Nanobody mutants against tropinone reductase 1

An asparagine just past the end of a strand stands out as a polar residue in a largely hydrophobic site on tropinone reductase 1, a flowering-plant enzyme. A nanobody against this site was mutated step by step, and each mutant was compared with the parent, the best design up to that point. All structures and binding effects described here were computed, not measured.

Target sequence: MERVSSIFHGKLNILVNNAGTAIFKQVEDHTAEDFSFVMATNFESAFHLSQLAHPLLKASGGGTIIFISSIAGSVAGPLLSVYAATKGAMNQVTKNLACEWAKDKIRVVSVAPGLIKTLLSENAKAKNEKELHDGVISRTPLRRLGGPEEISSIVTFLCMPAASYITGQTIHVDGGLTANGFF

Starting nanobody: QVQLVESGGGLVQAGGSLRLSCAVSGRTSSSDDMGWFRQAPGKEREFVATIDPSIGLILYADSVKGRFTISRDTAKNMVFLQMNSLKIEDTALYYCAVSSAGTVIIFRGGELYDYWGQGTQVTVSS

Backbone model:
Amino acid sequence: MERVSSIFHGKLNILVNNAGTAIFKQVEDHTAEDFSFVMATNFESAFHLSQLAHPLLKASGGGTIIFISSIAGSVAGPLLSVYAATKGAMNQVTKNLACEWAKDKIRVVSVAPGLIKTLLSENAKAKNEKELHDGVISRTPLRRLGGPEEISSIVTFLCMPAASYITGQTIHVDGGLTANGFF
Amino acid sequence: QVQLVESGGGLVQAGGSLRLSCAVSGRTSSSDDMGWFRQAPGKEREFVATIDPSIGLILYADSVKGRFTISRDTAKNMVFLQMNSLKIEDTALYYCAVSSAGTVIIFRGGELYDYWGQGTQVTVSS
Repeated sequence: MERVSSIFHGKLNILVNNAGTAIFKQVEDHTAEDFSFVMATNFESAFHLSQLAHPLLKASGGGTIIFISSIAGSVAGPLLSVYAATKGAMNQVTKNLACEWAKDKIRVVSVAPGLIKTLLSENAKAKNEKELHDGVISRTPLRRLGGPEEISSIVTFLCMPAASYITGQTIHVDGGLTANGFF
Repeated sequence: QVQLVESGGGLVQAGGSLRLSCAVSGRTSSSDDMGWFRQAPGKEREFVATIDPSIGLILYADSVKGRFTISRDTAKNMVFLQMNSLKIEDTALYYCAVSSAGTVIIFRGGELYDYWGQGTQVTVSS
């Protein structure tokens, strides 16, 4: 069990934006409906929730906003163009909100997972899952998929006072995948 | 439409245990965030616990850490709250809540959760 605490009278003042969906298609096959749906679900909802959270966080004396992004927002992957755009937008908005809301004692951080053993990888099972896993693992310095606890641990840490100087960053939790050019 | 039905409340002596259940029906995602909140008479609704299975995030209010455990059965679309070592100040109406955006939101009264149950009463006597 992870312990998370707030310096504001023992209350937690955290927003974690973890909404996300993907539609896997070549660029030329995406419809306008795909684009609208994925953009609304992944980016616009998180942006709107952050707007709604701002006065609440401010009134609580500050807090932390976490965006759950993806390595897809930093590097290219096949079939992910619209999804990747939403995650890139999250990474940029993280910087903007962190700068604008620092005066209100609000930290804003993105966490960008690599390939994690989760429901999302299950959705890709019927489409060459073994080939995808092997390709990702072969380029990953730690030579494995991540576990969900490896994401929740960093999210929990970012909400603690020990993380008080961390804001405006995208932290990749990907076993080194996005650090690897051509090893 | 998403519907939440809590059960398992009741009268219990201080030091005792209860297990609350919340059955969720309608359209939900297995990655949706679920939480427990409570409201004592004359007080504002407050956060108790939340679980986000997609990233494995489990959080508790300081007042219940070490005594309460949240868990989820995604196959049965249920969320539970095991309450041990109950105290008189745990007396409240306990609500289950879901965020349809898949977002973990931890504020005093759950201001950004979309769907709420009707609540189940927990009364702790001395």

Numbering is sequential along each chain, with no antibody scheme. In the starting model, CDR3 residues V104 and I106 paired backbone to backbone with the target strand at V16 and I14, while F107 and L112 lay against the target helix spanning L52 to L57. CDR2 reached the asparagine, target N18, and another helix at I151, S152 and V155.

The first mutant was M34->V + S54->A + T103->V. M34 in CDR1 had no steady contact, S54 in CDR2 hydrogen-bonded to target N18, and T103 in CDR3 touched target L15 and L49. Binding was predicted to stay about the same, and the parent was kept. The pose shifted: A54 lost the hydrogen bond and V103 kept only L49, but binder G102 gained a backbone bond to target A19 and F107 reached target L12. Gains may have offset losses.

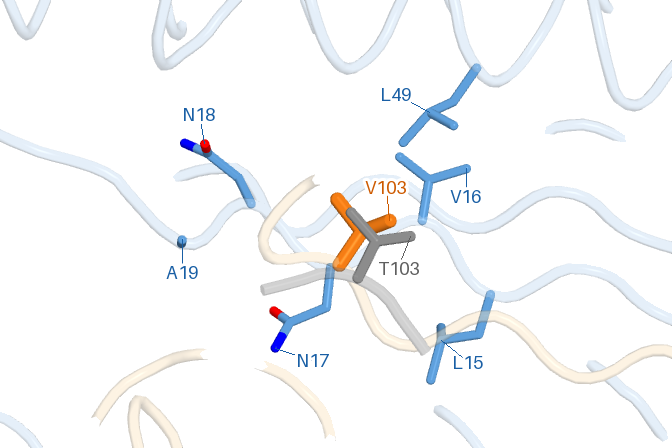
T103->V near target L15, V16 and L49, with the old side chain gray, the new one orange and target residues blue. The close-ups each come from a single predicted structure, whose polar contacts are dashed; only those that persist from model to model count as bonds in the text.

A101->F + R108->Q + L112->V altered CDR3, where A101 grazed target A19 and L49, R108 hydrogen-bonded to target S60, and L112 rested on target L52 and A53. This mutant was expected to be a weaker binder. It could not be placed reliably, so contacts offered no explanation, though a bulky ring at 101 or a shorter side chain at 112 may have fitted poorly.

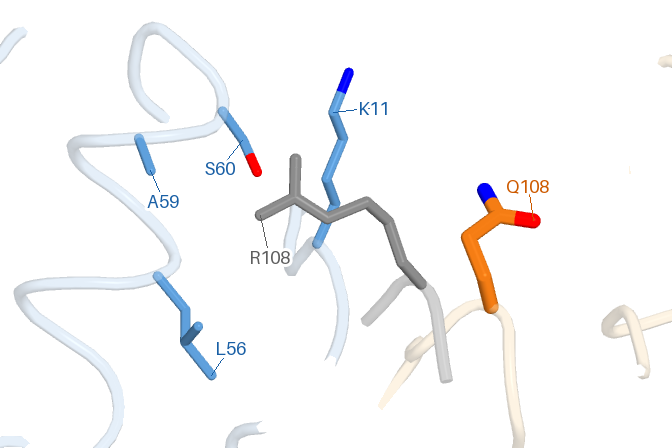
R108->Q with target K11, L56 and S60.

R108->E reversed the charge of the binder residue bonded to target S60. It was predicted to leave binding essentially unchanged and was not kept. The glutamate only brushed target G10, K11 and L12, while the backbone bond from binder G102 to target A19 appeared again. The arginine seemed dispensable.

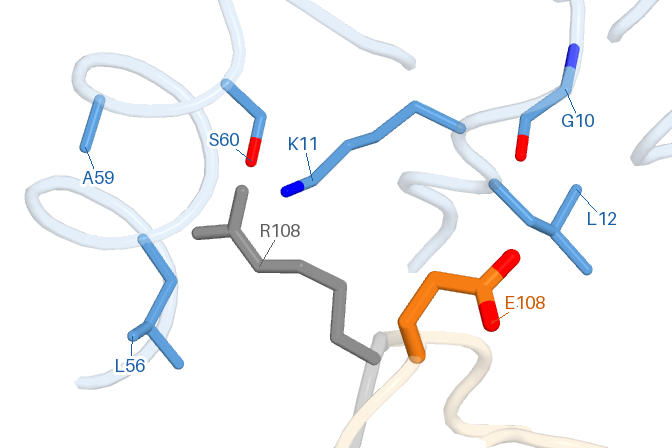
R108->E with target G10, K11, L12 and S60.

In A101->R + I106->R + F107->N, the replaced residues were the lightly engaged A101, I106 on target L12 and I14, and F107 on target A53, L56 and L57. The combination was predicted to impair binding severely. No dependable pose emerged. Putting charged and polar groups where hydrophobic side chains had met hydrophobic surface was a likely cause.

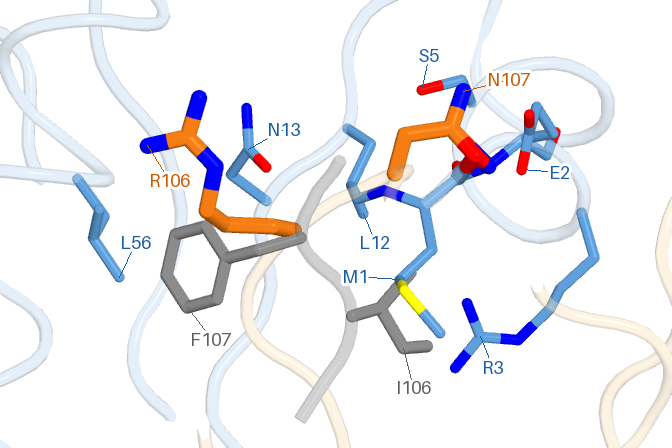
I106->R + F107->N with target L12, N13 and L56.

S54->G + L59->H + L112->I changed the serine bonded to target N18, a CDR2 leucine skimming target V4, L12 and I14, and the CDR3 leucine on target L52 and A53. The mutant was predicted to bind far worse, and its position on the target was uncertain. A lost hydroxyl, a more polar residue at 59 or altered branching at 112 could each have contributed.

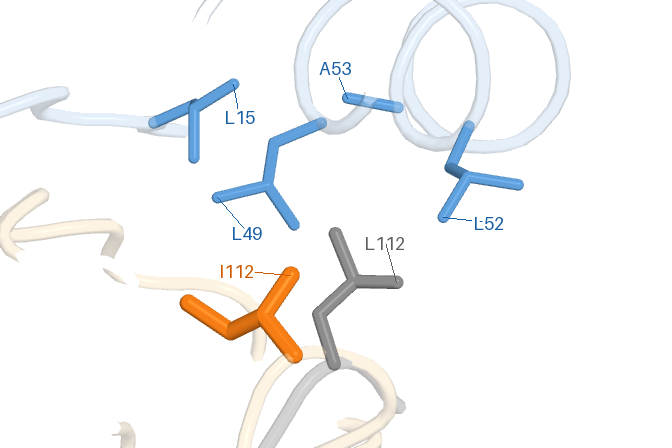
L112->I laid onto the parent's pose, with target L49, L52 and A53.

R108->N put a short, neutral amide in place of the arginine that reached target S60. It was predicted to improve binding, and this mutant became the parent. N108 settled against target K11, and binder G56 gained a backbone hydrogen bond to target S152. Removing a positive charge near the lysine may have mattered, but glutamate had done that without predicted benefit, so compact size or neutrality probably counted too.

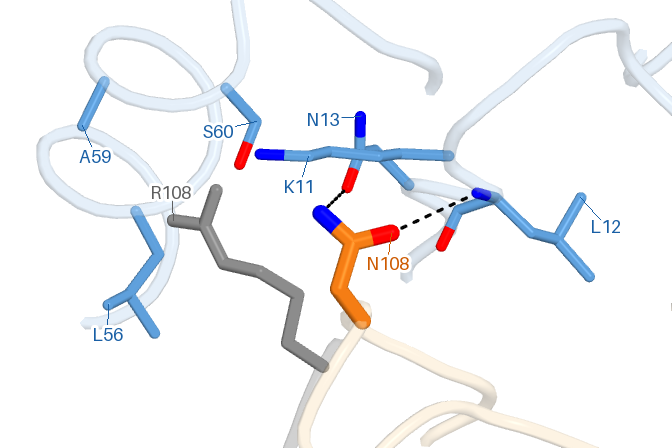
R108->N with target K11, N13 and S60.

I105->W enlarged a CDR3 residue that had only slight contact with target I14 and L15. The change was expected to hurt, and it was dropped. Tryptophan did pack against L15, but binder N108 lost target K11 and binder L112 lost target A53. The large ring apparently made its own contact at its neighbors' expense.

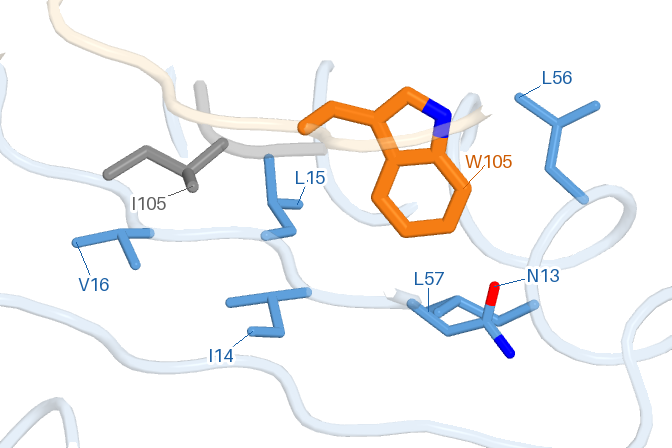
I105->W with target I14, L15 and L56.

G56->A + S100->P + F107->I spanned both binding loops. G56 had its backbone bond to target S152, S100 had no lasting contact, and F107 covered target A53, L56 and L57. Together the mutations were predicted to boost binding, and all were carried forward. A56 kept the bond and added target P148, P100 met target L49, and I107 added target I14 to the phenylalanine's contacts. Binder N108 traded K11 for a hydrogen bond to target S60, and L112 touched target L52. Each new side chain found nonpolar surface, which plausibly explained the gain, though none was tested alone.

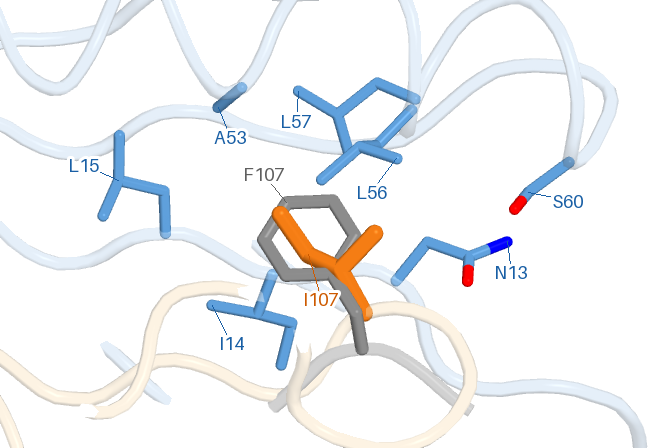
F107->I with target I14, A53, L56 and L57.

I55->M + I58->Y + T103->M followed. I55 lay on target N18, I58 grazed target S5 and S6, and T103 touched target L49. The set was predicted to diminish binding. Yet M55 added target I68 and a backbone bond to S152, and M103 added target N17 and A46, while Y58 held no steady contact. The contacts did not explain the decline, and touching more of the target was evidently no guarantee of a gain.

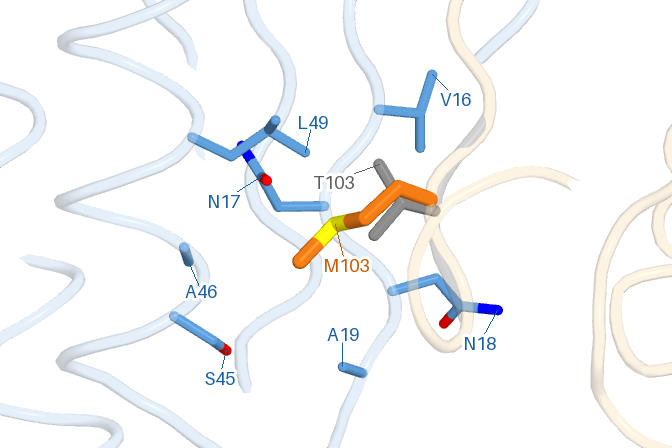
T103->M with target N17, A46 and L49.

I55->F + A56->G + L57->Q rewrote a stretch of CDR2 in which I55 touched target N18, A56 target P148 and S152, and L57 target S152 and V155. A much weaker binder was expected, and no trustworthy pose was found. Glycine at 56 had been tolerated earlier, so the ring at 55 and the polar amide at 57 were the likelier causes.

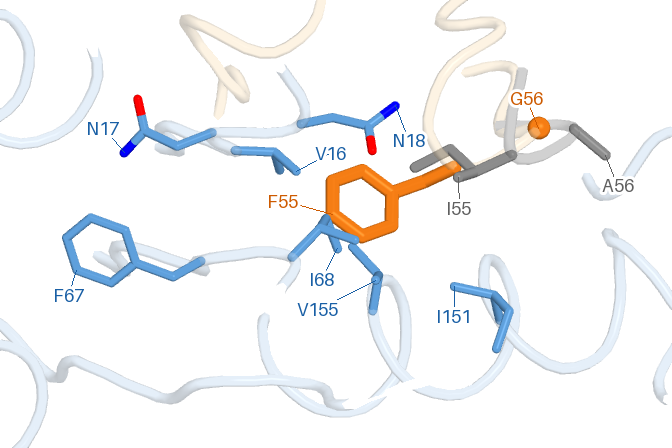
I55->F + A56->G laid onto the parent's pose, with target N18, I68 and I151.

L57->S + I58->F + G102->D replaced the leucine on target S152 and V155, the isoleucine near target S5 and S6, and a glycine whose backbone bonded to target N18 and A19. Binding was predicted to be far worse, with no settled pose. Serine may have left V155 uncovered, and aspartate may have crowded a close backbone approach.

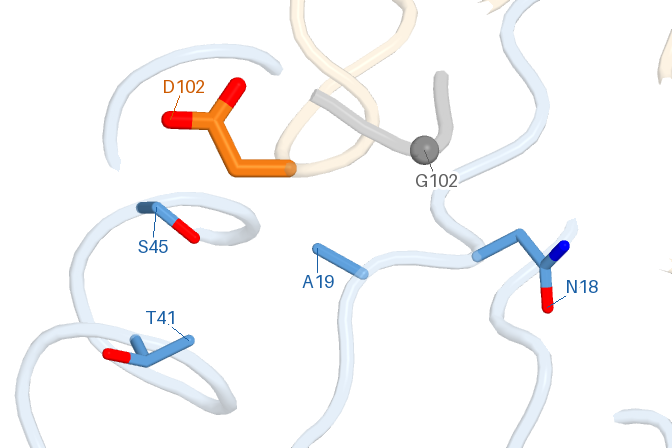
G102->D laid onto the parent's pose, with target N18 and A19.

In D52->E + L59->M + T103->E, the CDR2 aspartate had been only lightly touching target N18, L59 lay on target F8, and T103 on target L49. This mutant was expected to be a stronger binder and became the parent. E52 stayed marginal, M59 moved onto target I14, and E103 kept L49, presumably through its nonpolar stem. Binder G102 lost its backbone bonds to N18 and A19. Methionine's fit against the strand may have contributed, but the contacts did not clearly account for the gain.

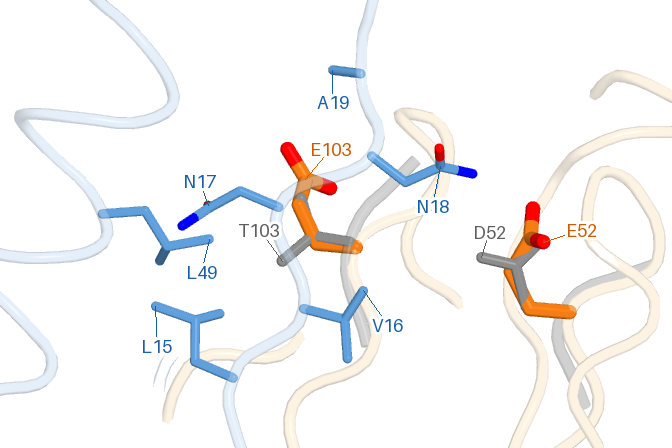
T103->E + D52->E with target L15, N18 and L49.

I55->V + L57->P + I106->L exchanged nonpolar residues. I55 now sat among target N18, I68 and I151, L57 on target S152 and V155, and I106 along target L12 and I14. The exchanges were predicted to impair binding sharply, and the model gave no reliable placement. Proline could have distorted CDR2, and valine could have underfilled the space at 55.

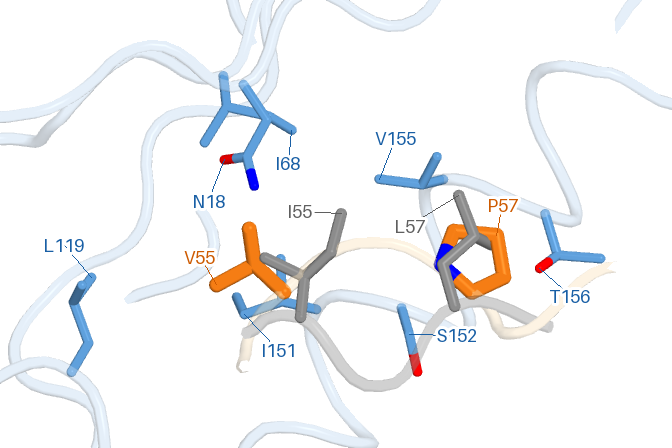
I55->V + L57->P with target I68, I151 and V155.

S54->A + L57->F + I106->V involved the same leucine and strand-pairing isoleucine, plus S54, now hydrogen-bonded to target N18 and, through its backbone, T118. This combination was expected to hurt badly. A54 lost both bonds, whereas F57 added target T156, V106 kept the isoleucine's contacts and binder E111 reached target L56. The lost bonds were the most visible cost, but S54->A had also been in the neutral first mutant, so it either mattered more in this parent or other changes were responsible.

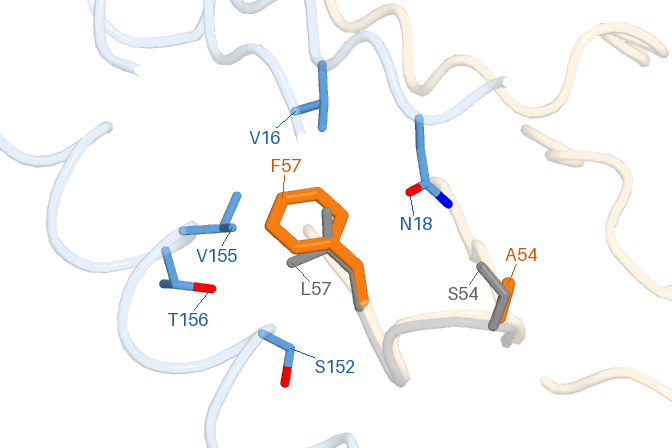
L57->F + S54->A with target N18, S152, V155 and T156.

S54->A + I55->V + G102->L trimmed two CDR2 residues around target N18 and added bulk at a glycine that skimmed target V16 and N18. The mutant was predicted to bind much worse and had no credible pose. Looser CDR2 contacts or crowding at 102 were possible reasons that could not be separated.

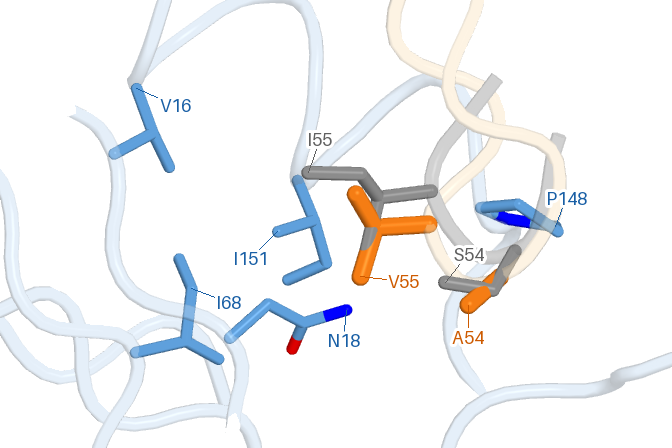
I55->V + S54->A with target N18, I68 and I151.

I107->E placed a charge at the CDR3 position nestled among target I14, A53, L56 and L57. It was predicted to diminish binding greatly. The glutamate kept only L56, and binder N108 lost its bond to target S60, although G102 regained its backbone bonds and E111 touched L56. As a lone mutation, it gave good grounds to infer that this hydrophobic patch disfavors a carboxylate.

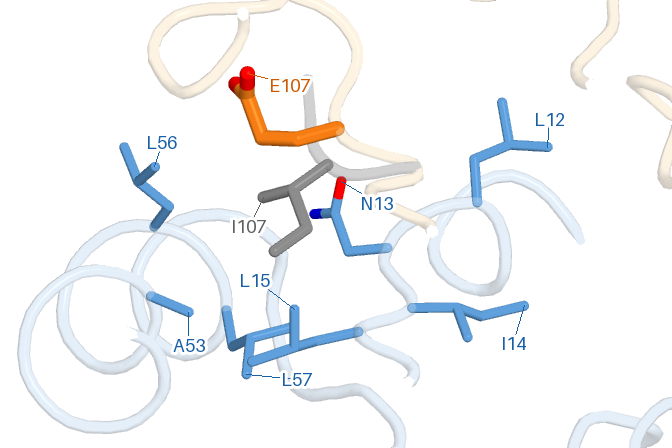
I107->E with target I14, A53, L56 and L57.

The best design overall carried D52->E + G56->A + L59->M + S100->P + T103->E + F107->I + R108->N. It was predicted to bind far better than the starting nanobody, and its interface was modelled with confidence.

Final nanobody: QVQLVESGGGLVQAGGSLRLSCAVSGRTSSSDDMGWFRQAPGKEREFVATIEPSIALIMYADSVKGRFTISRDTAKNMVFLQMNSLKIEDTALYYCAVSPAGEVIIINGGELYDYWGQGTQVTVSS

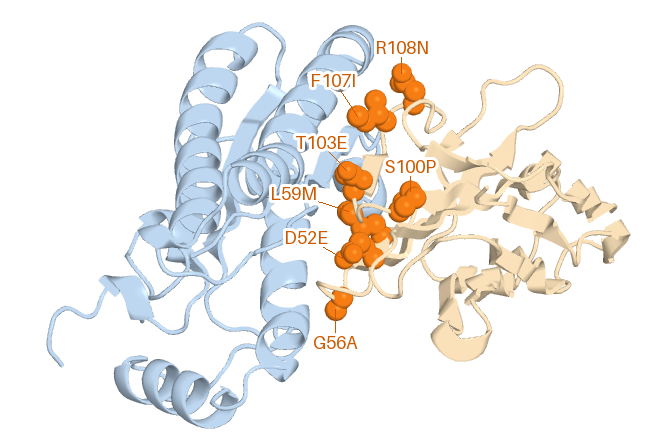
The final complex, with the target pale blue, the nanobody pale orange and side chains that differ from the start as orange spheres.

The predictions favored a binder that pairs with the target strand and covers the hydrophobic surface beside it with medium-sized aliphatic side chains. In CDR3, that meant V104 and I106 along target V16 and I14, isoleucine at 107 between strand and helix, and L112 on target L49, L52, A53 and L56. A short, neutral asparagine suited 108, where it finally hydrogen-bonded to target K11 and S60. In CDR2, the favored arrangement had serine at 54 for target N18 and T118, I55 against target I68 and I151, a small alanine at 56 by target P148, L57 on target V155, and M59 on target I14.

The clearest things to avoid, each tested alone, were a negative charge at binder position 107 and a bulky ring at 105. The predictions also disfavored every mutant that replaced binder I55, L57, G102, I106 or L112, but those mutations always came in groups, so their individual costs remained uncertain.